Client: How does this starting antibody Fv sit on its target, a Pseudomonas phage tail assembly chaperone-like domain-containing protein?

Starting design: VH: QLQLQESGPGLVKPSETLTLTCTVSGGSSSSGRAIRVWIRQPPGKGLEWIGHIFPDGTASYNPSLKSRVTVSVDTSKNQFSLKLNSVAATDTALYYCARIVRLSNGKLSSIWGQGTLVTVSS VL: QSALTQPASVSGSPGQSITISCTGTSSGGVDYNIVSWYQQHPGKAPELMIYKVSERPSGVSDRFSGSKSGNTASLTISGLQAEDEADYYCSSVTSGKVRVFGGGTKLTVL

Target: MQGDRPSPIHIASQEGVWIVPVPSPDDIQVALKNAERTWRGSVLTAVIWLRERHQDQREIGGDTALSGEQFAELLAYMQALRDWPQSPDFPNSEHRPIAPAWIAGQTE

Here is the predicted structure of the unmutated complex.
């Protein structure tokens, strides 16, 4: 162990250095931001197939599974997700962009 | 690599029902996210889109045939079928099946069968 | 009667570039952002050469290019080769969401 314990909340690491086991406020903020970026990326990836299906249905012809209104809602949601890190509410998960209700009924 | 083969009768009498089956072979199934298509070509004439079905079951048909035509899928057999009711001489054509998929690079890939001639005659 | 008009035939010599036109009627309702081109050799199935006006599927030579201007789409084949001799069909989707084909163009390589 190097030197005396700096404060009661410090513990020894395996390398023999005194450390604080609780993350700093700055470390917590970085973790929250990273979690929100990861969540956003996974949701964008999960809904890309809906955009692709609609584009392919338009290219091939015939009816589309999504209405034009639903497709506009999807594009707006995807844009809100892309913009989430720039929101003044970021990284507060309670204020995430809200998915259109009909997305839950869609299965790939 | 994937191959498509049409099968069915070469000769059908007027007013009867034509059924054709497209069998997909030679590839590893990636998911069944393929668009399944039927096209025909009357002898010496151009192409006519009969209809198609998306993986989600959304189907669309040429309006001139819509009252008589159905496309169906049997994923367990790697097959899809065309049913055309009440055939007439004007339904004589070379019938093609086709499979369209979006590849991982974002491009569409289109693979067609060799075609099968169907003659409608008494 | 097709909503898409193609010339019945075009010809070119090896090494030249040729262009095949596909023109929508003013009343046909064709979406000029949705254009495909198919090549068909005699006795063979059609092959998709171009979709979305100018996109090539994997495996299609970059000698084939697509474009549009106004109500006319064009397929351009550069460096013309004997094996390019075939029938060529354009295709699009109408406002009624129906896929239609042009009447076809026979390309002869001289």
């Amino acid at each position: 162990m190097q030197g005396d314990r700096p404060s009661p909340i410090h513990i020894a690491s395996q390398e023999g250095v005194w450390i604080v086991p609780v993350p700093s406020p700055d470390d917590i903020q970085v973790a929250l931001k990273n979690a929100e970026r990861t969540w956003r990326g996974s949701v964008l990836t999960a809904v890309i197939w809906l955009r692709e299906r609609h584009q392919d249905q338009r290219e091939i012809g015939g009816d589309t599974a999504l209405s034009g209104e639903q497709f506009a809602e999807l594009l707006a949601y995807m844009q809100a997700l892309r913009d989430w890190p720039q929101s003044p509410d970021f990284p507060n998960s309670e204020h995430r962009p809200i998915a259109p209700a009909w997305i839950a009924g869609q299965t790939e | 690599q994937l191959q498509l083969q049409e099968s069915g009768p070469g000769l059908v009498k007027p007013s009867e029902t034509l059924t054709l089956t497209c069998t997909v072979s030679g590839g590893s199934s990636s998911s069944g996210r393929a668009i399944r298509v039927w096209i025909r070509q009357p002898p010496g004439k151009g192409l006519e889109w009969i209809g198609h079905i998306f993986p989600d079951g959304t189907a669309s048909y040429n309006p001139s045939l819509k009252s008589r035509v159905t496309v169906s899928v049997d994923t367990s057999k790697n097959q899809f079928s065309l049913k055309l009711n009440s055939v007439a001489a004007t339904d004589t054509a070379l019938y093609y099946c086709a499979r369209i998929v979006r590849l991982s690079n974002g491009k569409l890939s289109s693979i067609w069968g060799q075609g099968t001639l169907v003659t409608v005659s008494s | 009667q097709s909503a898409l008009t193609q010339p019945a035939s075009v010809s070119g010599s090896p090494g030249q570039s040729i262009t095949i036109s596909c023109t929508g009627t003013s009343s046909g309702g064709v979406d000029y952002n949705i254009v495909s081109w198919y090549q068909q050799h005699p006795g063979k199935a059609p092959e998709l050469m171009i979709y979305k006006v100018s996109e090539r599927p994997s495996g299609v030579s970059d000698r084939f290019s697509g474009s549009k201007s106004g109500n006319t789409a064009s397929l351009t084949i550069s460096g013309l080769q004997a094996e390019d001799e075939a029938d060529y069909y354009c295709s699009s989707v109408t406002s009624g969401k129906v896929r239609v084909f042009g009447g076809g163009t026979k390309l002869t390589v001289l």

Consultant: It cups the end of a target helix and the following loop. HC Trp49, HC His52, HC Phe54 and LC Arg99 surround target Ile60, while polar groups meet target Asp56 and Glu59. HC and LC mark the antibody's heavy and light chains, each numbered sequentially; residues without either label are the target's. All structures and binding changes here are computed, not measured.

Client: Characterise HC F54Y with LC Y51W and LC R99L.

Consultant: HC Phe54 rests on Asp56, Gln57 and Ile60, LC Tyr51 grazes Glu59, and LC Arg99 hydrogen-bonds to the backbone of Glu59 and Ile60. The effect is very unfavourable: predicted binding suffers badly. No reliable pose emerges, though leucine's side chain could not supply those bonds.

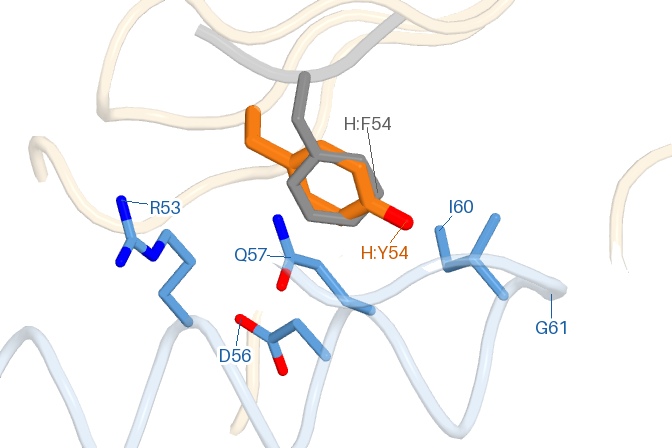
HC F54Y near Asp56, Gln57 and Ile60, with the old side chain gray, the new one orange and target residues blue. In every panel, a dashed line is a polar contact in that particular model; some don't hold up in repeat predictions, and the text doesn't count them.

Client: Should I expect HC H52S with HC R102N to boost binding?

Consultant: HC His52 hydrogen-bonds to Gly61's backbone, and HC Arg102 forms a salt bridge with Asp56. No, expect a steep decline. The new contacts are uncertain, but these shorter, neutral side chains may not reach their partners.

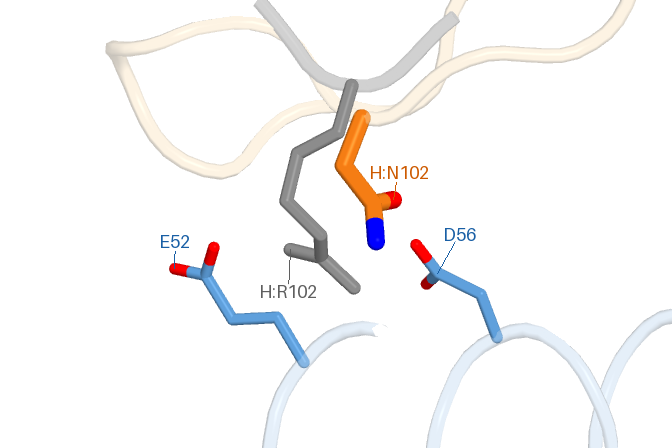
HC R102N near Glu52 and Asp56, overlaid on the template's pose.

Client: Should I prioritize HC S60N with LC K97G?

Consultant: Both original residues touch Gly62, LC Lys97 through a backbone hydrogen bond. No, predicted binding falls. The placement is unresolved; glycine might loosen the loop presenting that bond.

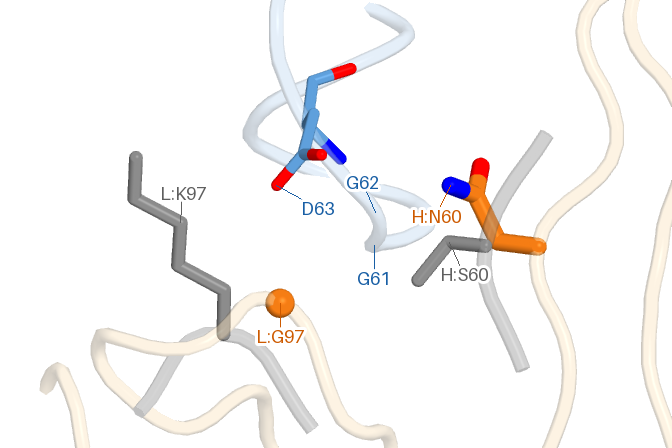
LC K97G and HC S60N near Gly61, Gly62 and Asp63.

Client: What is the effect of LC R99Y alone?

Consultant: The arginine lies against Ile60 while bonding to the target backbone. Strongly unfavourable: modelled binding drops sharply. There is no dependable pose, but a helix end exposes carbonyl oxygens, which probably suit a positive donor better than tyrosine.

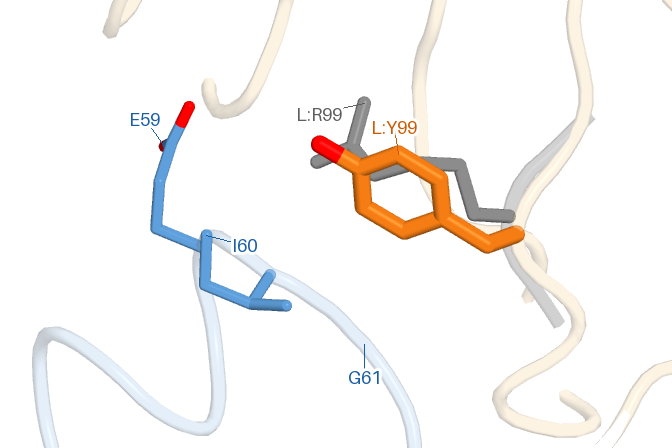
LC R99Y near Glu59, Ile60 and Gly61, overlaid on the template's pose.

Client: Is a boost likely from HC S60T with HC R102K?

Consultant: The serine touches Gly62, and the arginine meets Glu52 and Asp56. No, expect a decline. The geometry is unclear. Lysine keeps the charge without arginine's forked hydrogen-bonding group, but threonine could also be responsible.

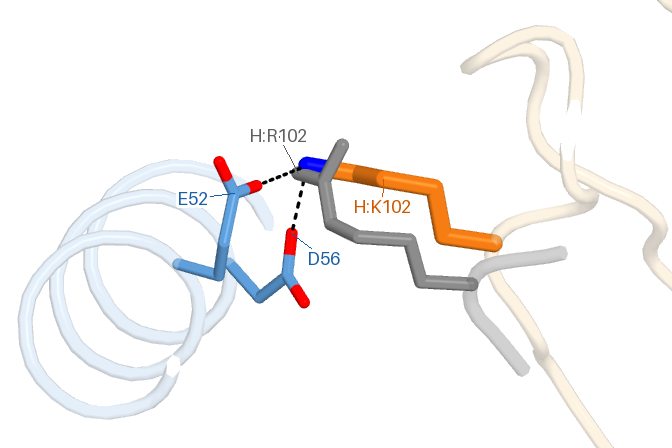
HC R102K near Glu52 and Asp56.

Client: Does HC R33E with HC F54Y deserve priority?

Consultant: HC Arg33 brushes Glu108, and HC Phe54 lies along the helix. No, predicted binding falls greatly. No trustworthy pose results, though this acidic surface might repel an added glutamate.

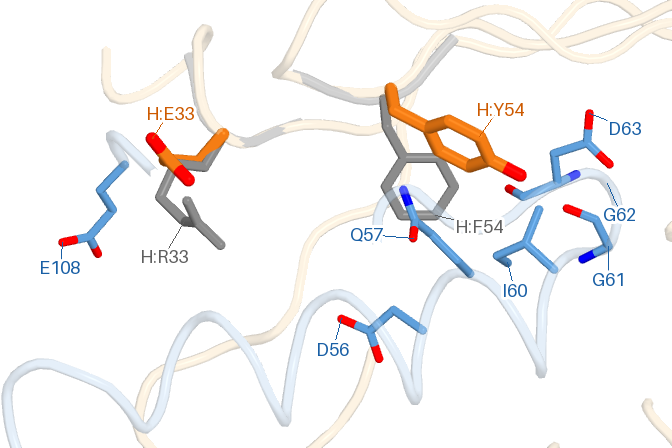
HC F54Y and HC R33E with Asp56, Ile60 and Glu108, overlaid on the template's pose.

Client: Characterise HC S60N with LC V93P.

Consultant: HC Ser60 sits against Gly62, and LC Val93 against Gly61. Favourable: predicted binding improves, and this variant becomes the template. Proline keeps the Gly61 contact, while asparagine skims Gly61 through Asp63. HC Arg33 gains contact with Trp49, and HC Ile35 with Asp56. HC Arg102 leaves Glu52 and bridges to Glu59, which loses two LC hydrogen bonds. Proline may stiffen its loop, but neither mutation is isolated.

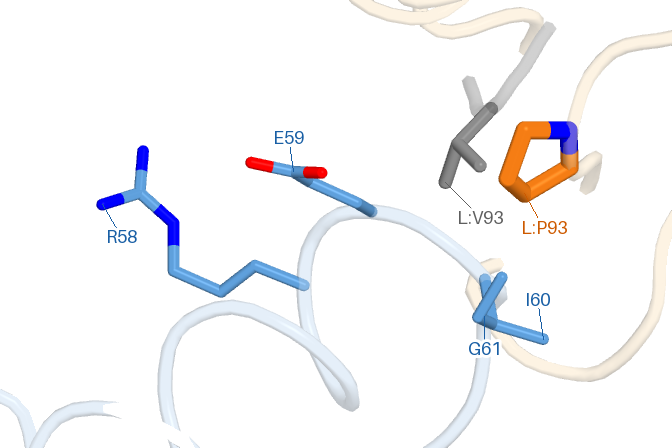
LC V93P near Arg58, Glu59, Ile60 and Gly61.

Client: Should I expect HC A34P to boost binding?

Consultant: That alanine has no steady target contact. Yes, a boost is predicted, and the mutation joins the template. Proline makes no steady contact either, so it may help by shaping its loop. HC Arg102 regains Glu52, although HC Phe54 loses Asp56 and LC Arg99 loses its hydrogen bond to Ile60.

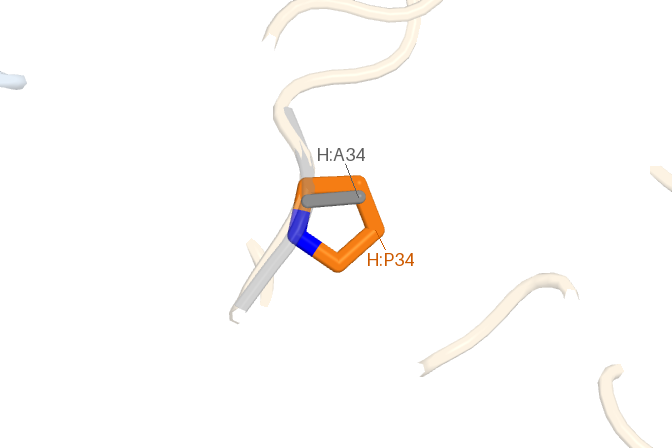
HC A34P, with no target residue close enough to draw.

Client: Should I prioritize HC I35E, HC I100D and HC R102M together?

Consultant: Both isoleucines press on Ile60, and the arginine pairs with Asp56 and Glu59. No, computed binding falls steeply. The pose is unreliable, but adding two acids and removing a positive charge probably suits neither hydrophobic Ile60 nor its acidic neighbours.

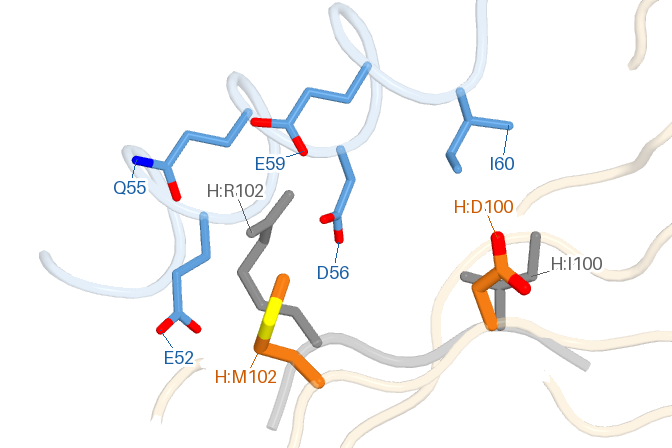
HC R102M and HC I100D near Asp56, Glu59 and Ile60, overlaid on the template's pose.

Client: Characterise HC N60S with LC P93D and LC K97G.

Consultant: The asparagine and proline lightly touch the region around Gly61; the lysine bonds to Gly62 and now pairs with Asp63. Very unfavourable: predicted binding suffers heavily. With no settled pose, looser loops and charge repulsion are only plausible explanations.

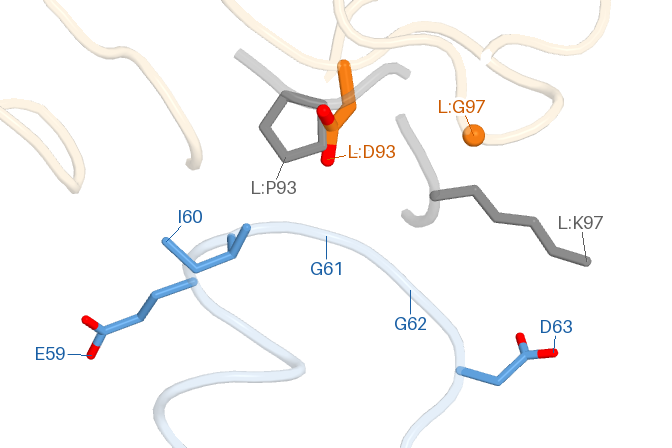
LC K97G and LC P93D near Glu59, Gly62 and Asp63, overlaid on the template's pose.

Client: Would HC F54W, HC R102H and LC K97S boost binding?

Consultant: The phenylalanine covers Gln57 and Ile60, the arginine bridges to Asp56 and Glu59, and the lysine to Asp63. No, expect a decline. Tryptophan adds contact with Asp56, histidine hydrogen-bonds to it, and serine keeps the Gly62 backbone bond. However, those salt bridges vanish, as does one between HC Arg33 and Glu52, probably outweighing new LC backbone bonds.

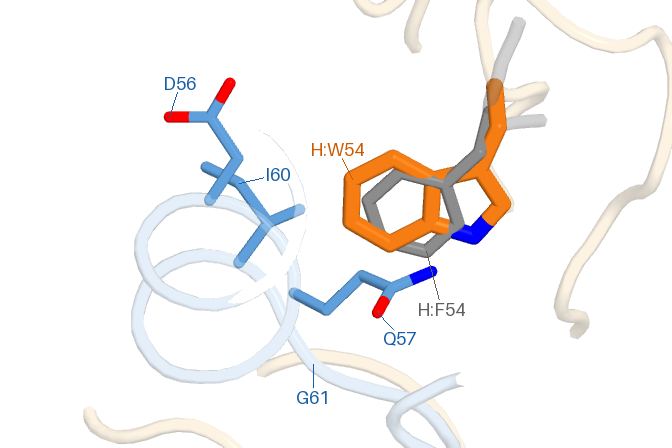
HC F54W near Asp56, Gln57 and Ile60.

Client: Should HC H52I with HC I100V and LC G96E be a priority?

Consultant: Both HC residues touch Ile60, the histidine also bonds to Gly61, and the glycine has no stable contact. No, predicted binding falls sharply. Both HC replacements still meet Ile60, and the glutamate finds no partner. Losing the Gly61 bond, LC Lys97's bond to Gly62 and HC Phe54's contact with Ile60 may explain the drop.

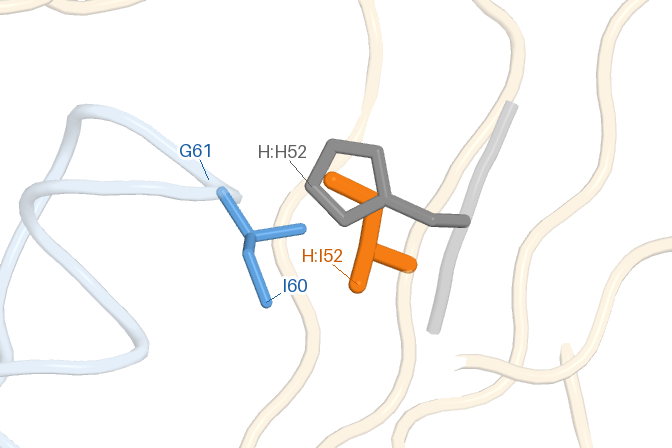
HC H52I near Ile60 and Gly61.

Client: Characterise HC I35V with LC I34V and LC K52N.

Consultant: HC Ile35 touches Asp56 and Ile60; both LC residues touch Glu59, the lysine through a salt bridge. Favourable: modelled binding improves, making this the template. HC Val35 keeps Ile60, LC Val34 keeps Glu59, and LC Asn52 bonds to Glu59 through its own backbone. HC His52 gains packing against Gly61, and HC Arg102 against Gln55. Smaller side chains may let the helix settle closer.

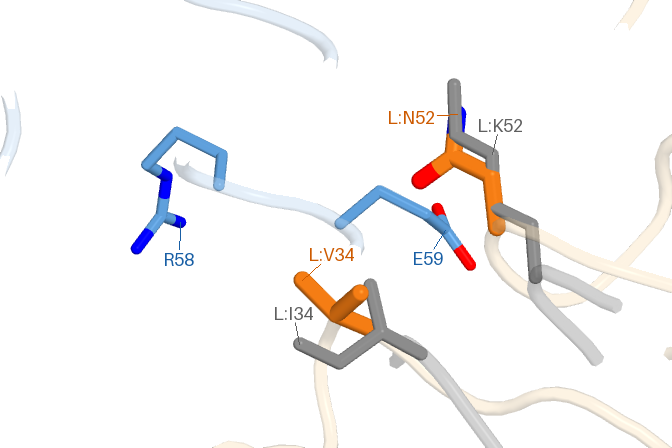
LC I34V and LC K52N near Arg58 and Glu59.

Client: Should I expect a boost from the reversal HC V35I?

Consultant: The valine touches Ile60. No, expect essentially no change, so the template keeps valine. Isoleucine recovers Asp56, while HC His52 loses its packing against Gly61. This suggests that the preceding gain comes from one or both LC mutations.

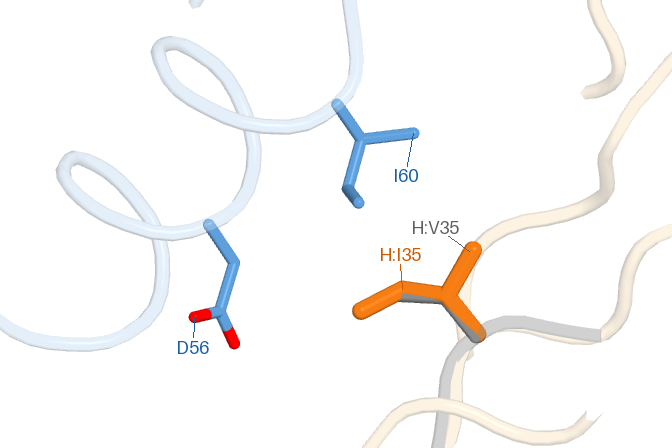
HC V35I near Asp56 and Ile60.

Client: Should I prioritize HC L108F with LC K97T and LC R99N?

Consultant: The leucine meets Glu59, the lysine holds Gly62 and Asp63, and the arginine holds Glu59 and Ile60. No, predicted binding falls far. The arrangement is uncertain; losing two positive charges probably hurts, and phenylalanine might crowd the helix.

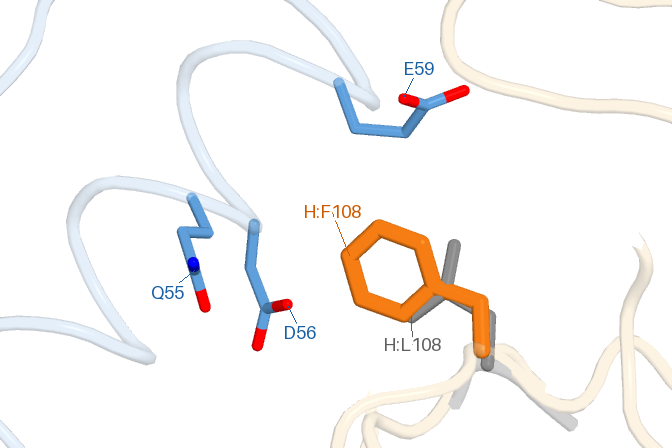
HC L108F near Gln55, Asp56 and Glu59, overlaid on the template's pose.

Client: Characterise LC V34N with LC P93G.

Consultant: The valine rests on Glu59, and the proline grazes Arg58 through Gly61. Strongly unfavourable: predicted binding suffers greatly. Asparagine keeps Glu59 and bonds to Arg58's backbone, while glycine loses steady contact. Gains and losses elsewhere don't explain so large a drop; a more flexible loop might.

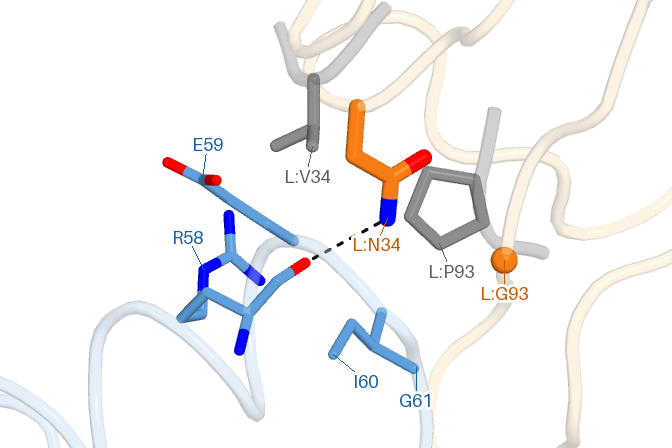
LC V34N and LC P93G near Arg58, Glu59, Ile60 and Gly61.

Client: Which design is best overall?

Consultant: The template carrying HC A34P, HC I35V, HC S60N, LC I34V, LC K52N and LC V93P, which is predicted to bind far better than the start.

Its sequence: VH: QLQLQESGPGLVKPSETLTLTCTVSGGSSSSGRPVRVWIRQPPGKGLEWIGHIFPDGTANYNPSLKSRVTVSVDTSKNQFSLKLNSVAATDTALYYCARIVRLSNGKLSSIWGQGTLVTVSS VL: QSALTQPASVSGSPGQSITISCTGTSSGGVDYNVVSWYQQHPGKAPELMIYNVSERPSGVSDRFSGSKSGNTASLTISGLQAEDEADYYCSSPTSGKVRVFGGGTKLTVL

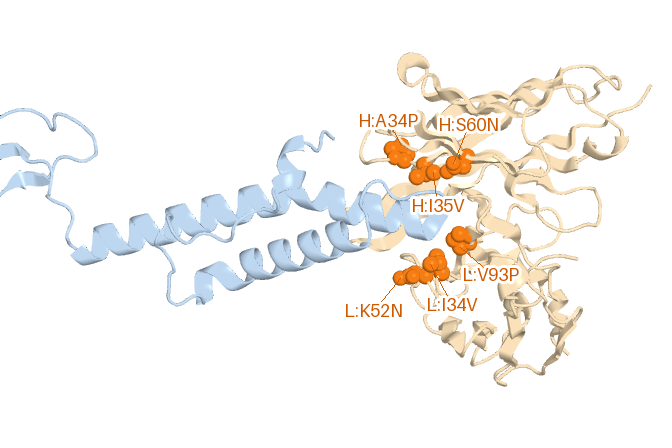
The final complex, with the target pale blue, the binder pale orange and side chains that differ from the start as orange spheres.

Client: What does this target want from a binder?

Consultant: The predictions favor a hydrophobic pocket for Ile60, formed by HC Phe54, HC Ile100 and valine or isoleucine at HC position 35. Beside it, they favor hydrogen bonds to the target backbone: HC His52 to Gly61, LC Arg99 to Glu59 and LC Lys97's backbone to Gly62.

Around that core, they favor positive side chains facing acids: HC Arg33 with Glu52 and Glu108, HC Arg102 with Asp56, and LC Lys97 with Asp63. HC Pro34 appears to help indirectly, while LC Pro93 and the compact LC Val34 and LC Asn52 are supported only in combinations.

They argue against replacing LC Arg99 and, with less certainty about individual mutations, against removing the other positive charges, putting acids near Ile60 or introducing glycine at LC positions 93 and 97.